# Fitting a helical minibinder to a Mycoplasma DivIVA domain protein

How can two helices cover a long surface that is greasy in some places and polar in others? On this DivIVA domain-containing protein from Mycoplasma, leucines, isoleucines and tyrosines lie among charged side chains and loops with exposed backbone. A binder has to bury the nonpolar parts without leaving polar groups short of partners.

The target: MKKLNLKSELILNKKFSTELSGYNAKEVDQYLDEILSDYRVYEEKVRVQRLSINEKNELLSDRDEEIERMTLEIETLKSQLSKAEEASSGSLKQEIEELKRQFSKIK

The starting binder, 90 residues long: MLEELKEELEEDREEAEKTKRFLVAALRLLKRINKSLKASGGGDERREENIALVDYLIAEGEQSLEELDEAIEAIDEAIEEIEERMRRRH

This is the structural model for those sequences.
């Protein structure tokens, strides 16, 4: 993309020729142009970084919600298994074990 | 997955710190320039245009620094959360 003109060390050490009315105007004009160009690059970087961080935080939140949902589902199936144990619990046990495997993959 | 996300956040933090160093340096220089321009008193049209530009750049830079500080804080909070989750898995 656009080439950056300045590094922070150069900016910190920048010195202007002085005149009775202050810094040399031509030197100031030239350096302001370089700063403005780099400002636009860095402003875009800040915007992109904030969007990327927001996306990553959403990924973390989505995984929390999925874990909570699966935990509730396991509790429900355990309750059903306890009630149905005597009659036919083989299928329910398999479903519970499958959920436990899926949960382990997420954590 | 958590390790990869943490590494990406650490890279984001380093890049944000580089951007912050640029903005801090630029703001310091812009304030020196502003002081010089305003101290002259005898404003011609070019001087007034440069004062307006410098004031604008200072305001924009200070806003960007605030956004960067918020982003760095958010990164640090996300990294801490990932580290806590990794401890619970072990």
């Amino acid at each position: 993309m656009k080439k950056l003109n300045l590094k922070s060390e150069l900016i910190l050490n920048k010195k202007f020729s002085t005149e009775l009315s202050g810094y040399n105007a031509k030197e100031v004009d030239q350096y302001l142009d370089e700063i403005l160009s780099d400002y636009r690059v860095y402003e875009e970087k800040v915007r992109v970084q904030r969007l990327s961080i927001n996306e990553k935080n959403e990924l973390l939140s989505d995984r929390d919600e999925e874990i909570e949902r699966m935990t509730l589902e396991i509790e429900t199936l355990k309750s059903q298994l306890s009630k149905a144990e005597e009659a036919s619990s083989g299928s329910l046990k398999q479903e519970i074990e499958e959920l436990k495997r899926q949960f382990s993959k997420i954590k | 997955m958590l390790e990869e996300l943490k590494e990406e956040l650490e890279e984001d933090r380093e890049e944000a710190e580089k951007t912050k160093r640029f903005l801090v340096a630029a703001l310091r220089l812009l304030k020196r320039i502003n002081k010089s321009l305003k101290a002259s008193g005898g404003g011609d049209e070019r001087r007034e245009e440069n004062i307006a530009l410098v004031d604008y750049l200072i305001a924009e830079g200070e806003q960007s620094l605030e956004e960067l500080d918020e982003a760095i804080e958010a990164i640090d909070e996300a990294i801490e959360e990932i580290e806590e989750r990794m401890r619970r898995r072990h």

All structures and binding changes here are computed, not measured. Each mutant is built on the best design so far, the incumbent, and compared with it. Substitutions are always in the binder.

1. F to W at position 22, in the first helix, replaces a ring lying against target I11, D38, Y39 and Y42. If tested, this mutant should come out ahead of the incumbent, and it takes over. Tryptophan keeps those neighbors, reaches target K7 and S8, and hydrogen-bonds to the backbone of target L6. Its larger ring and NH donor probably both help.

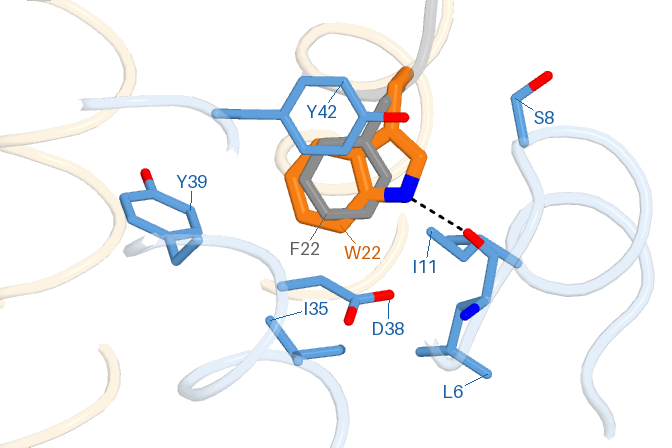
F to W at position 22 among target L6, I11, D38, Y39 and Y42, with the old side chain gray, the new one orange and the target blue. Throughout, dashed lines are the polar contacts of just the one model drawn; some don't hold up in repeat predictions, and the text doesn't count them.

2. L to V at position 57, in the second helix, shortens a residue that contacts target Y39 through packing and a backbone hydrogen bond. The substitution is predicted to weaken binding and is dropped. No reliable pose emerges, but valine's shorter reach and poorer fit in helices are plausible causes.

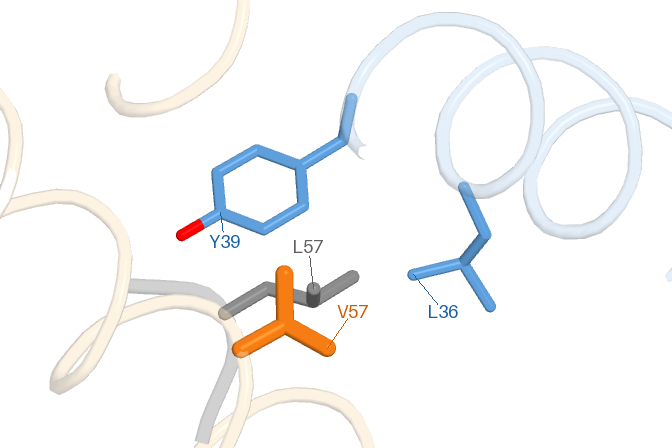
L to V at position 57, beside target L36 and Y39.

3. L to E at position 2 comes with I to Y at position 33. The leucine grazes target L60 and R63, while the isoleucine rests on target F16. With both in place, the binder is predicted to underperform the incumbent badly. Its pose is uncertain, so crowding by the tyrosine is only a guess, and neither substitution can be singled out.

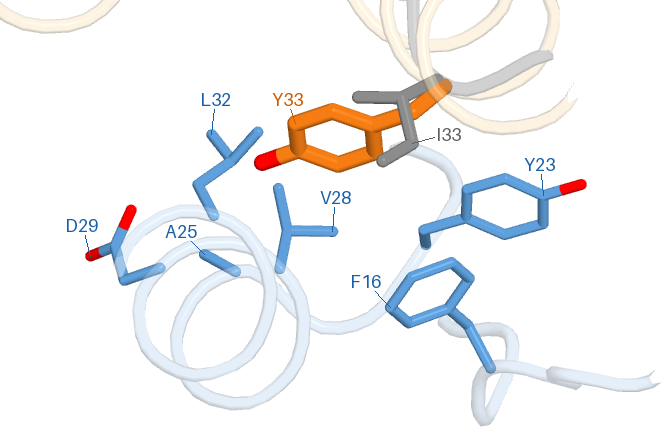
I to Y at position 33, laid onto the earlier pose near target F16, Y23 and V28.

4. W to F at position 22 is paired with A to V at position 26. The tryptophan spans target L6 to Y42, and the alanine just brushes target I11. After these substitutions, the binder is expected to hold on far more loosely than the incumbent. There is no dependable pose. Giving up tryptophan likely explains part of the loss, and valine may add crowding.

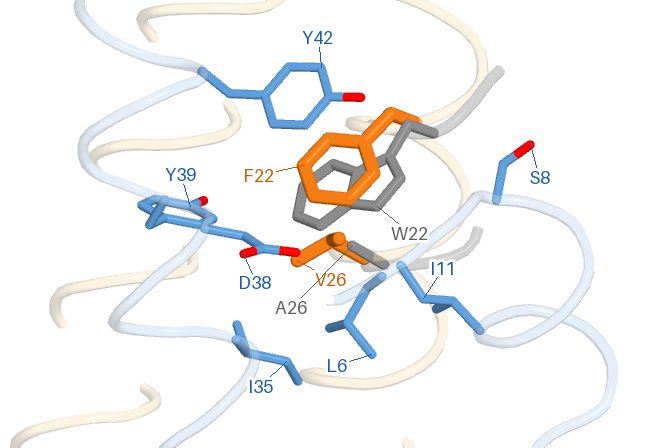
W to F at position 22 and A to V at position 26, near target I11, Y39 and Y42.

5. E to Q at position 67 neutralizes a side chain that forms a salt bridge with target R50. Here is a mutant predicted to match the incumbent, which stays. Glutamine still lies against the arginine, suggesting that the charge pair adds little.

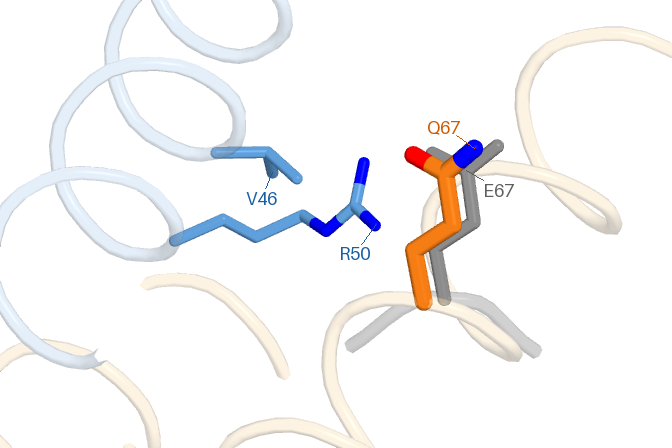
E to Q at position 67, with target V46 and R50.

6. L to Y at position 37 alters a first-helix residue with no lasting target contact. This variant is predicted to gain affinity and becomes the incumbent. Tyrosine meets target G22, Y23 and V28 and hydrogen-bonds to the Y23 backbone, while binder I33 also picks up target Y23 and V28. A long ring with a polar tip seems well suited to this loop.

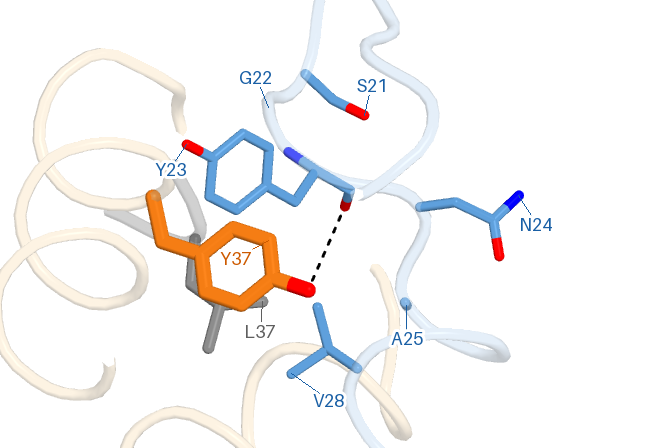
L to Y at position 37, beside target G22, Y23 and V28.

7. G to R at position 42 adds a side chain in the binder's connecting loop, where glycine has no steady partner. In a test, it should finish level with the incumbent, so it is left behind. Arginine only skims target S21, apparently too lightly to matter.

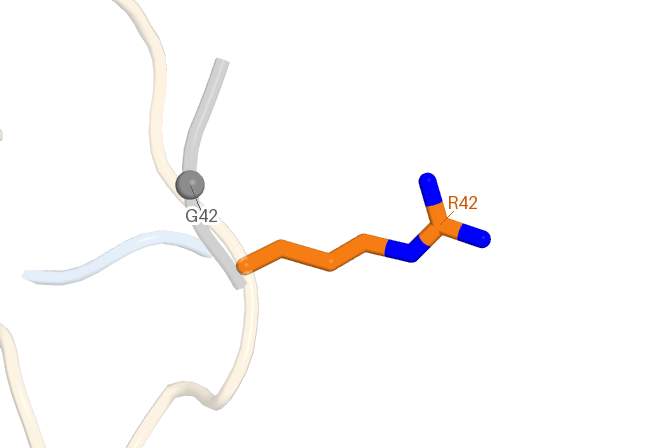
G to R at position 42, with the old binder laid onto the new pose and no target residue close enough to draw.

8. Q to D at position 63 puts a charge on a second-helix position that makes no regular contact. Binding is predicted to be essentially unchanged, and glutamine stays. Aspartate finds no partner either, which probably explains the indifference.

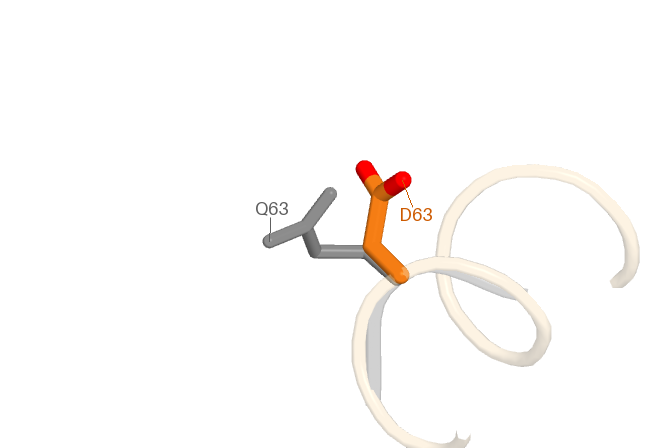
Q to D at position 63, with no target residue close enough to draw.

9. L to Q at position 53 makes a neighbor of target L32 polar. With glutamine in place, the modelled binder matches the incumbent without displacing it. The contact survives, perhaps because glutamine's methylenes stand in for leucine.

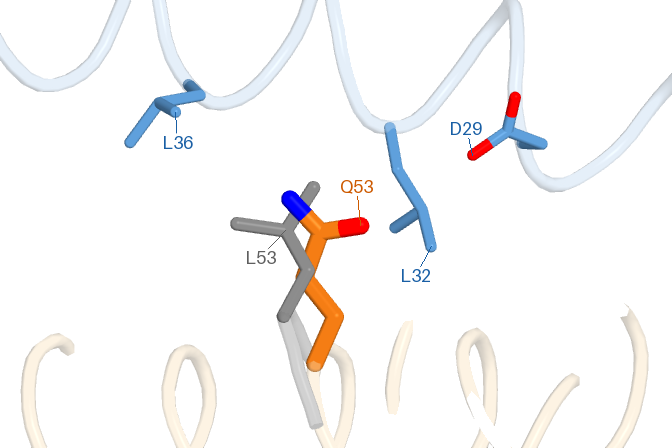
L to Q at position 53, near target D29, L32 and L36.

10. R to Q at position 89 removes a charge near the binder's C-terminus, where arginine has no consistent contact. Afterwards, the binder is expected to hold on about as tightly as the incumbent, which remains. Glutamine is equally unengaged, so the position seems peripheral.

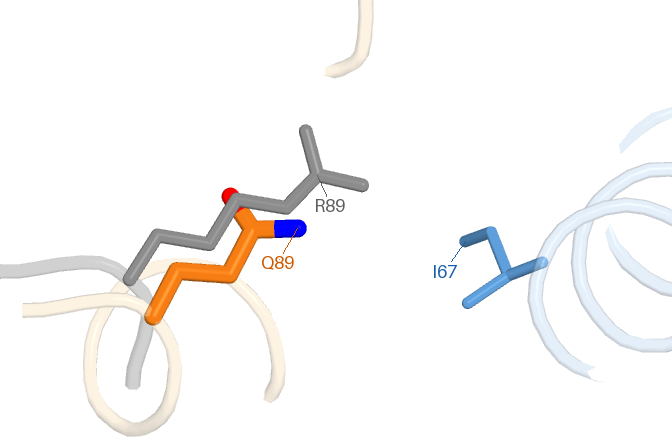
R to Q at position 89, with target I67.

11. D to N at position 12 changes the first-helix aspartate that pairs with target K56. This mutant's computed binding is on a par with the incumbent's, and it is not kept. Asparagine hydrogen-bonds to target S52 and binder E8 takes over the lysine, while binder E70 loses its salt bridge to target R50. The exchanges may simply cancel.

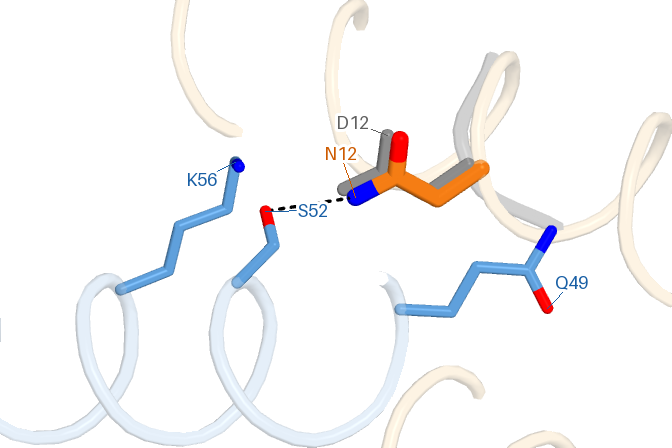
D to N at position 12, among target Q49, S52 and K56.

12. E to L at position 81 replaces a glutamate that touches target L60 and sits near the like-charged target D64. The variant is predicted to keep the incumbent's affinity and is set aside. Leucine makes no steady contact, so any relief from repulsion may be offset by lost packing.

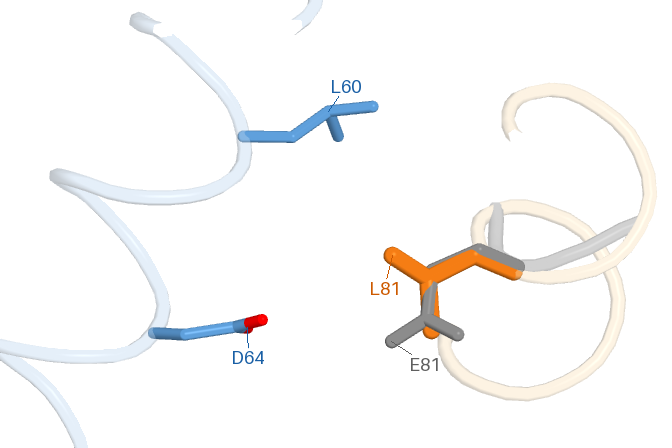
E to L at position 81, near target L60 and D64.

13. Y to I at position 37 exchanges the ring that meets target G22, Y23 and V28 for a branched side chain. If tested, it should fall behind the incumbent, so tyrosine stays. Isoleucine, like the original leucine, fails to engage the target, and binder I33 loses target Y23 and V28. Hydrophobicity alone appears insufficient here.

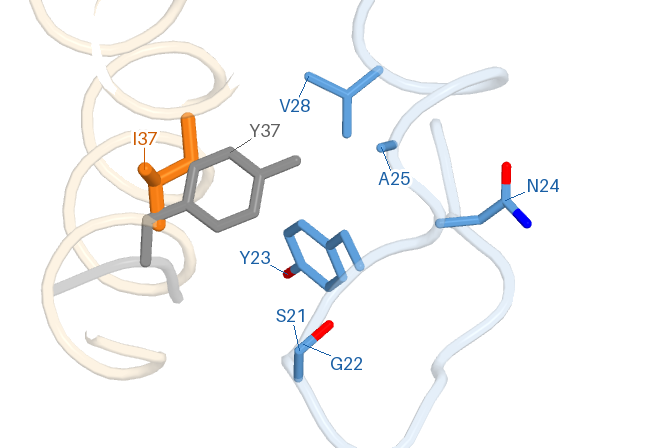
Y to I at position 37, beside target G22, Y23 and V28.

14. E to D at position 67 shortens the acid lying against target R50. The calculation predicts no real change in binding, and glutamate is retained. Aspartate packs against the arginine and forms a salt bridge. With E, Q and D all comparable, neither charge nor exact length seems decisive.

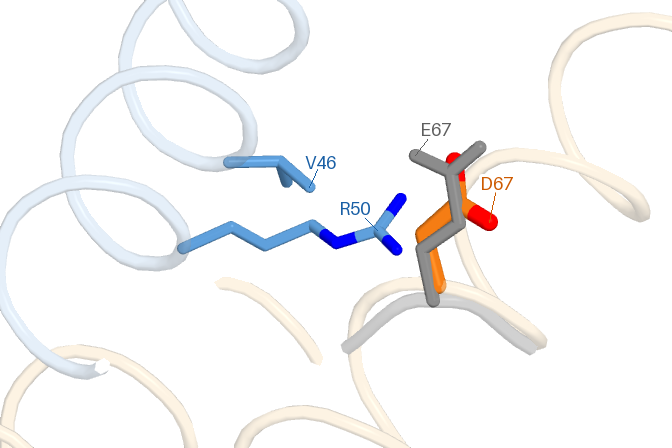
E to D at position 67, with target V46 and R50.

15. S to N at position 36 arrives with A to N at position 71. The serine touches target Y23 and hydrogen-bonds to its backbone, while the alanine grazes target R50 and I53. With both asparagines, the binder is predicted to outperform the incumbent and replaces it. Binder N36 keeps the backbone bond and adds target G22. Binder N71 hydrogen-bonds to target Q49, R50 and the V46 backbone, and packs against R50 and I53. That network is an appealing explanation, but the gain belongs to the pair.

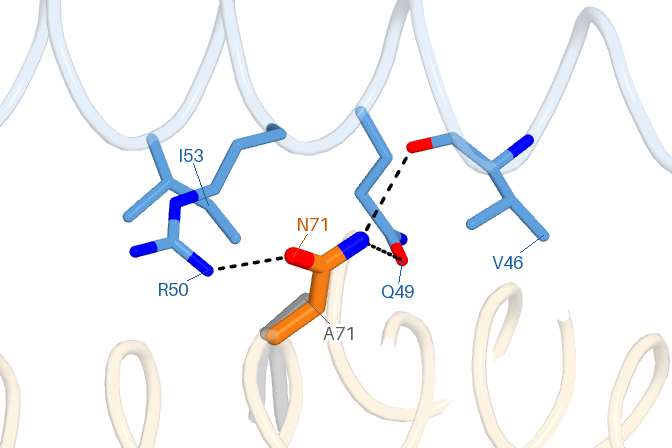
A to N at position 71, among target V46, Q49, R50 and I53.

16. T to I at position 19 enlarges a first-helix residue resting on target Y42. After the substitution, the binder is expected to grip more tightly than the incumbent, and it is carried forward. Isoleucine touches both target Y42 and K45, probably covering the ring and the lysine's hydrocarbon stem better than threonine can.

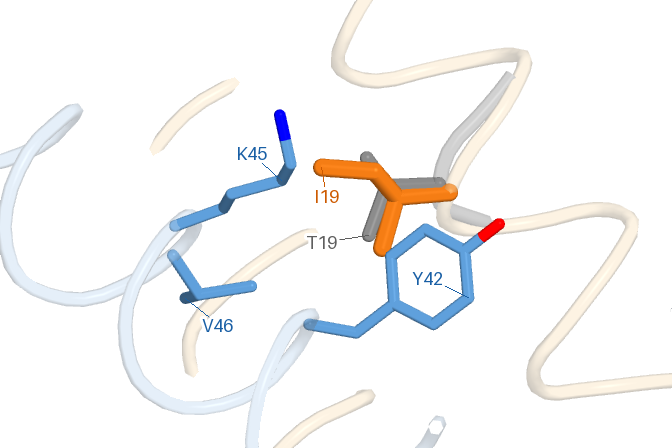
T to I at position 19, beside target Y42, K45 and V46.

17. L to V at position 68 accompanies N to E at position 71. The leucine packs against target V46, and the asparagine bonds to target V46, Q49 and R50. This double mutant is predicted to bind less well than the incumbent and is discarded. Both new side chains only brush the target. Valine is shorter and glutamate lacks the amide's hydrogen-bond donor, so either or both could be responsible.

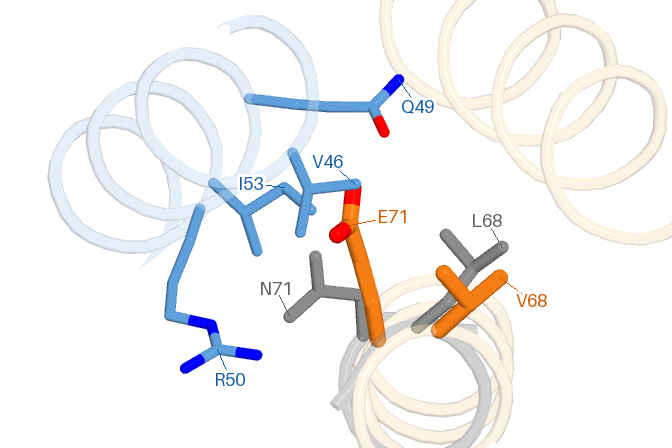
L to V at position 68 and N to E at position 71, near target V46, Q49, R50 and I53.

The best design overall is mutant 16, which carries I19, W22, N36, Y37 and N71. It has a confidently modelled interface and is predicted to bind far better than the starting design.

Its sequence: MLEELKEELEEDREEAEKIKRWLVAALRLLKRINKNYKASGGGDERREENIALVDYLIAEGEQSLEELDENIEAIDEAIEEIEERMRRRH

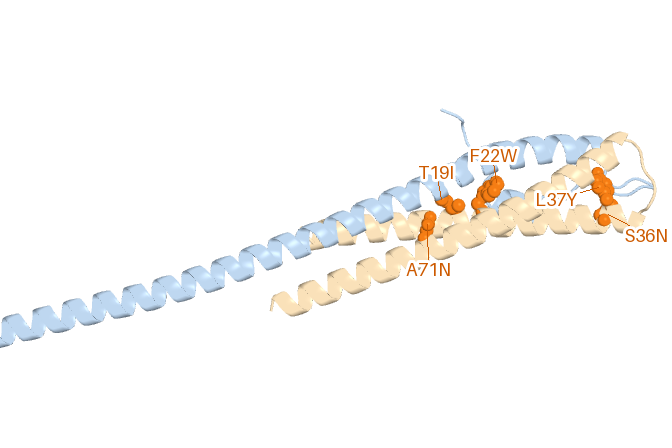
The final complex, with the target pale blue, the binder pale orange and the changed side chains as orange spheres.

What does this target want? The predictions favor large rings that can also hydrogen-bond to exposed backbone: tryptophan at binder position 22, reaching target L6, and tyrosine at 37, reaching the loop around target Y23. They favor hydrophobic isoleucine at 19, against target Y42 and K45, and leucine over valine at 57. Asparagines at 36 and 71 are favored as a pair, offering compact amides to polar partners.

Charge looks less important at binder positions 12, 67 and 81, and the substitutions tried at 42, 53, 63 and 89 make little predicted difference. The models argue against a smaller ring at 22 and an aliphatic residue at 37. They also disfavor three binder combinations, E2 with Y33, F22 with V26, and V68 with E71, though the share of each partner remains uncertain.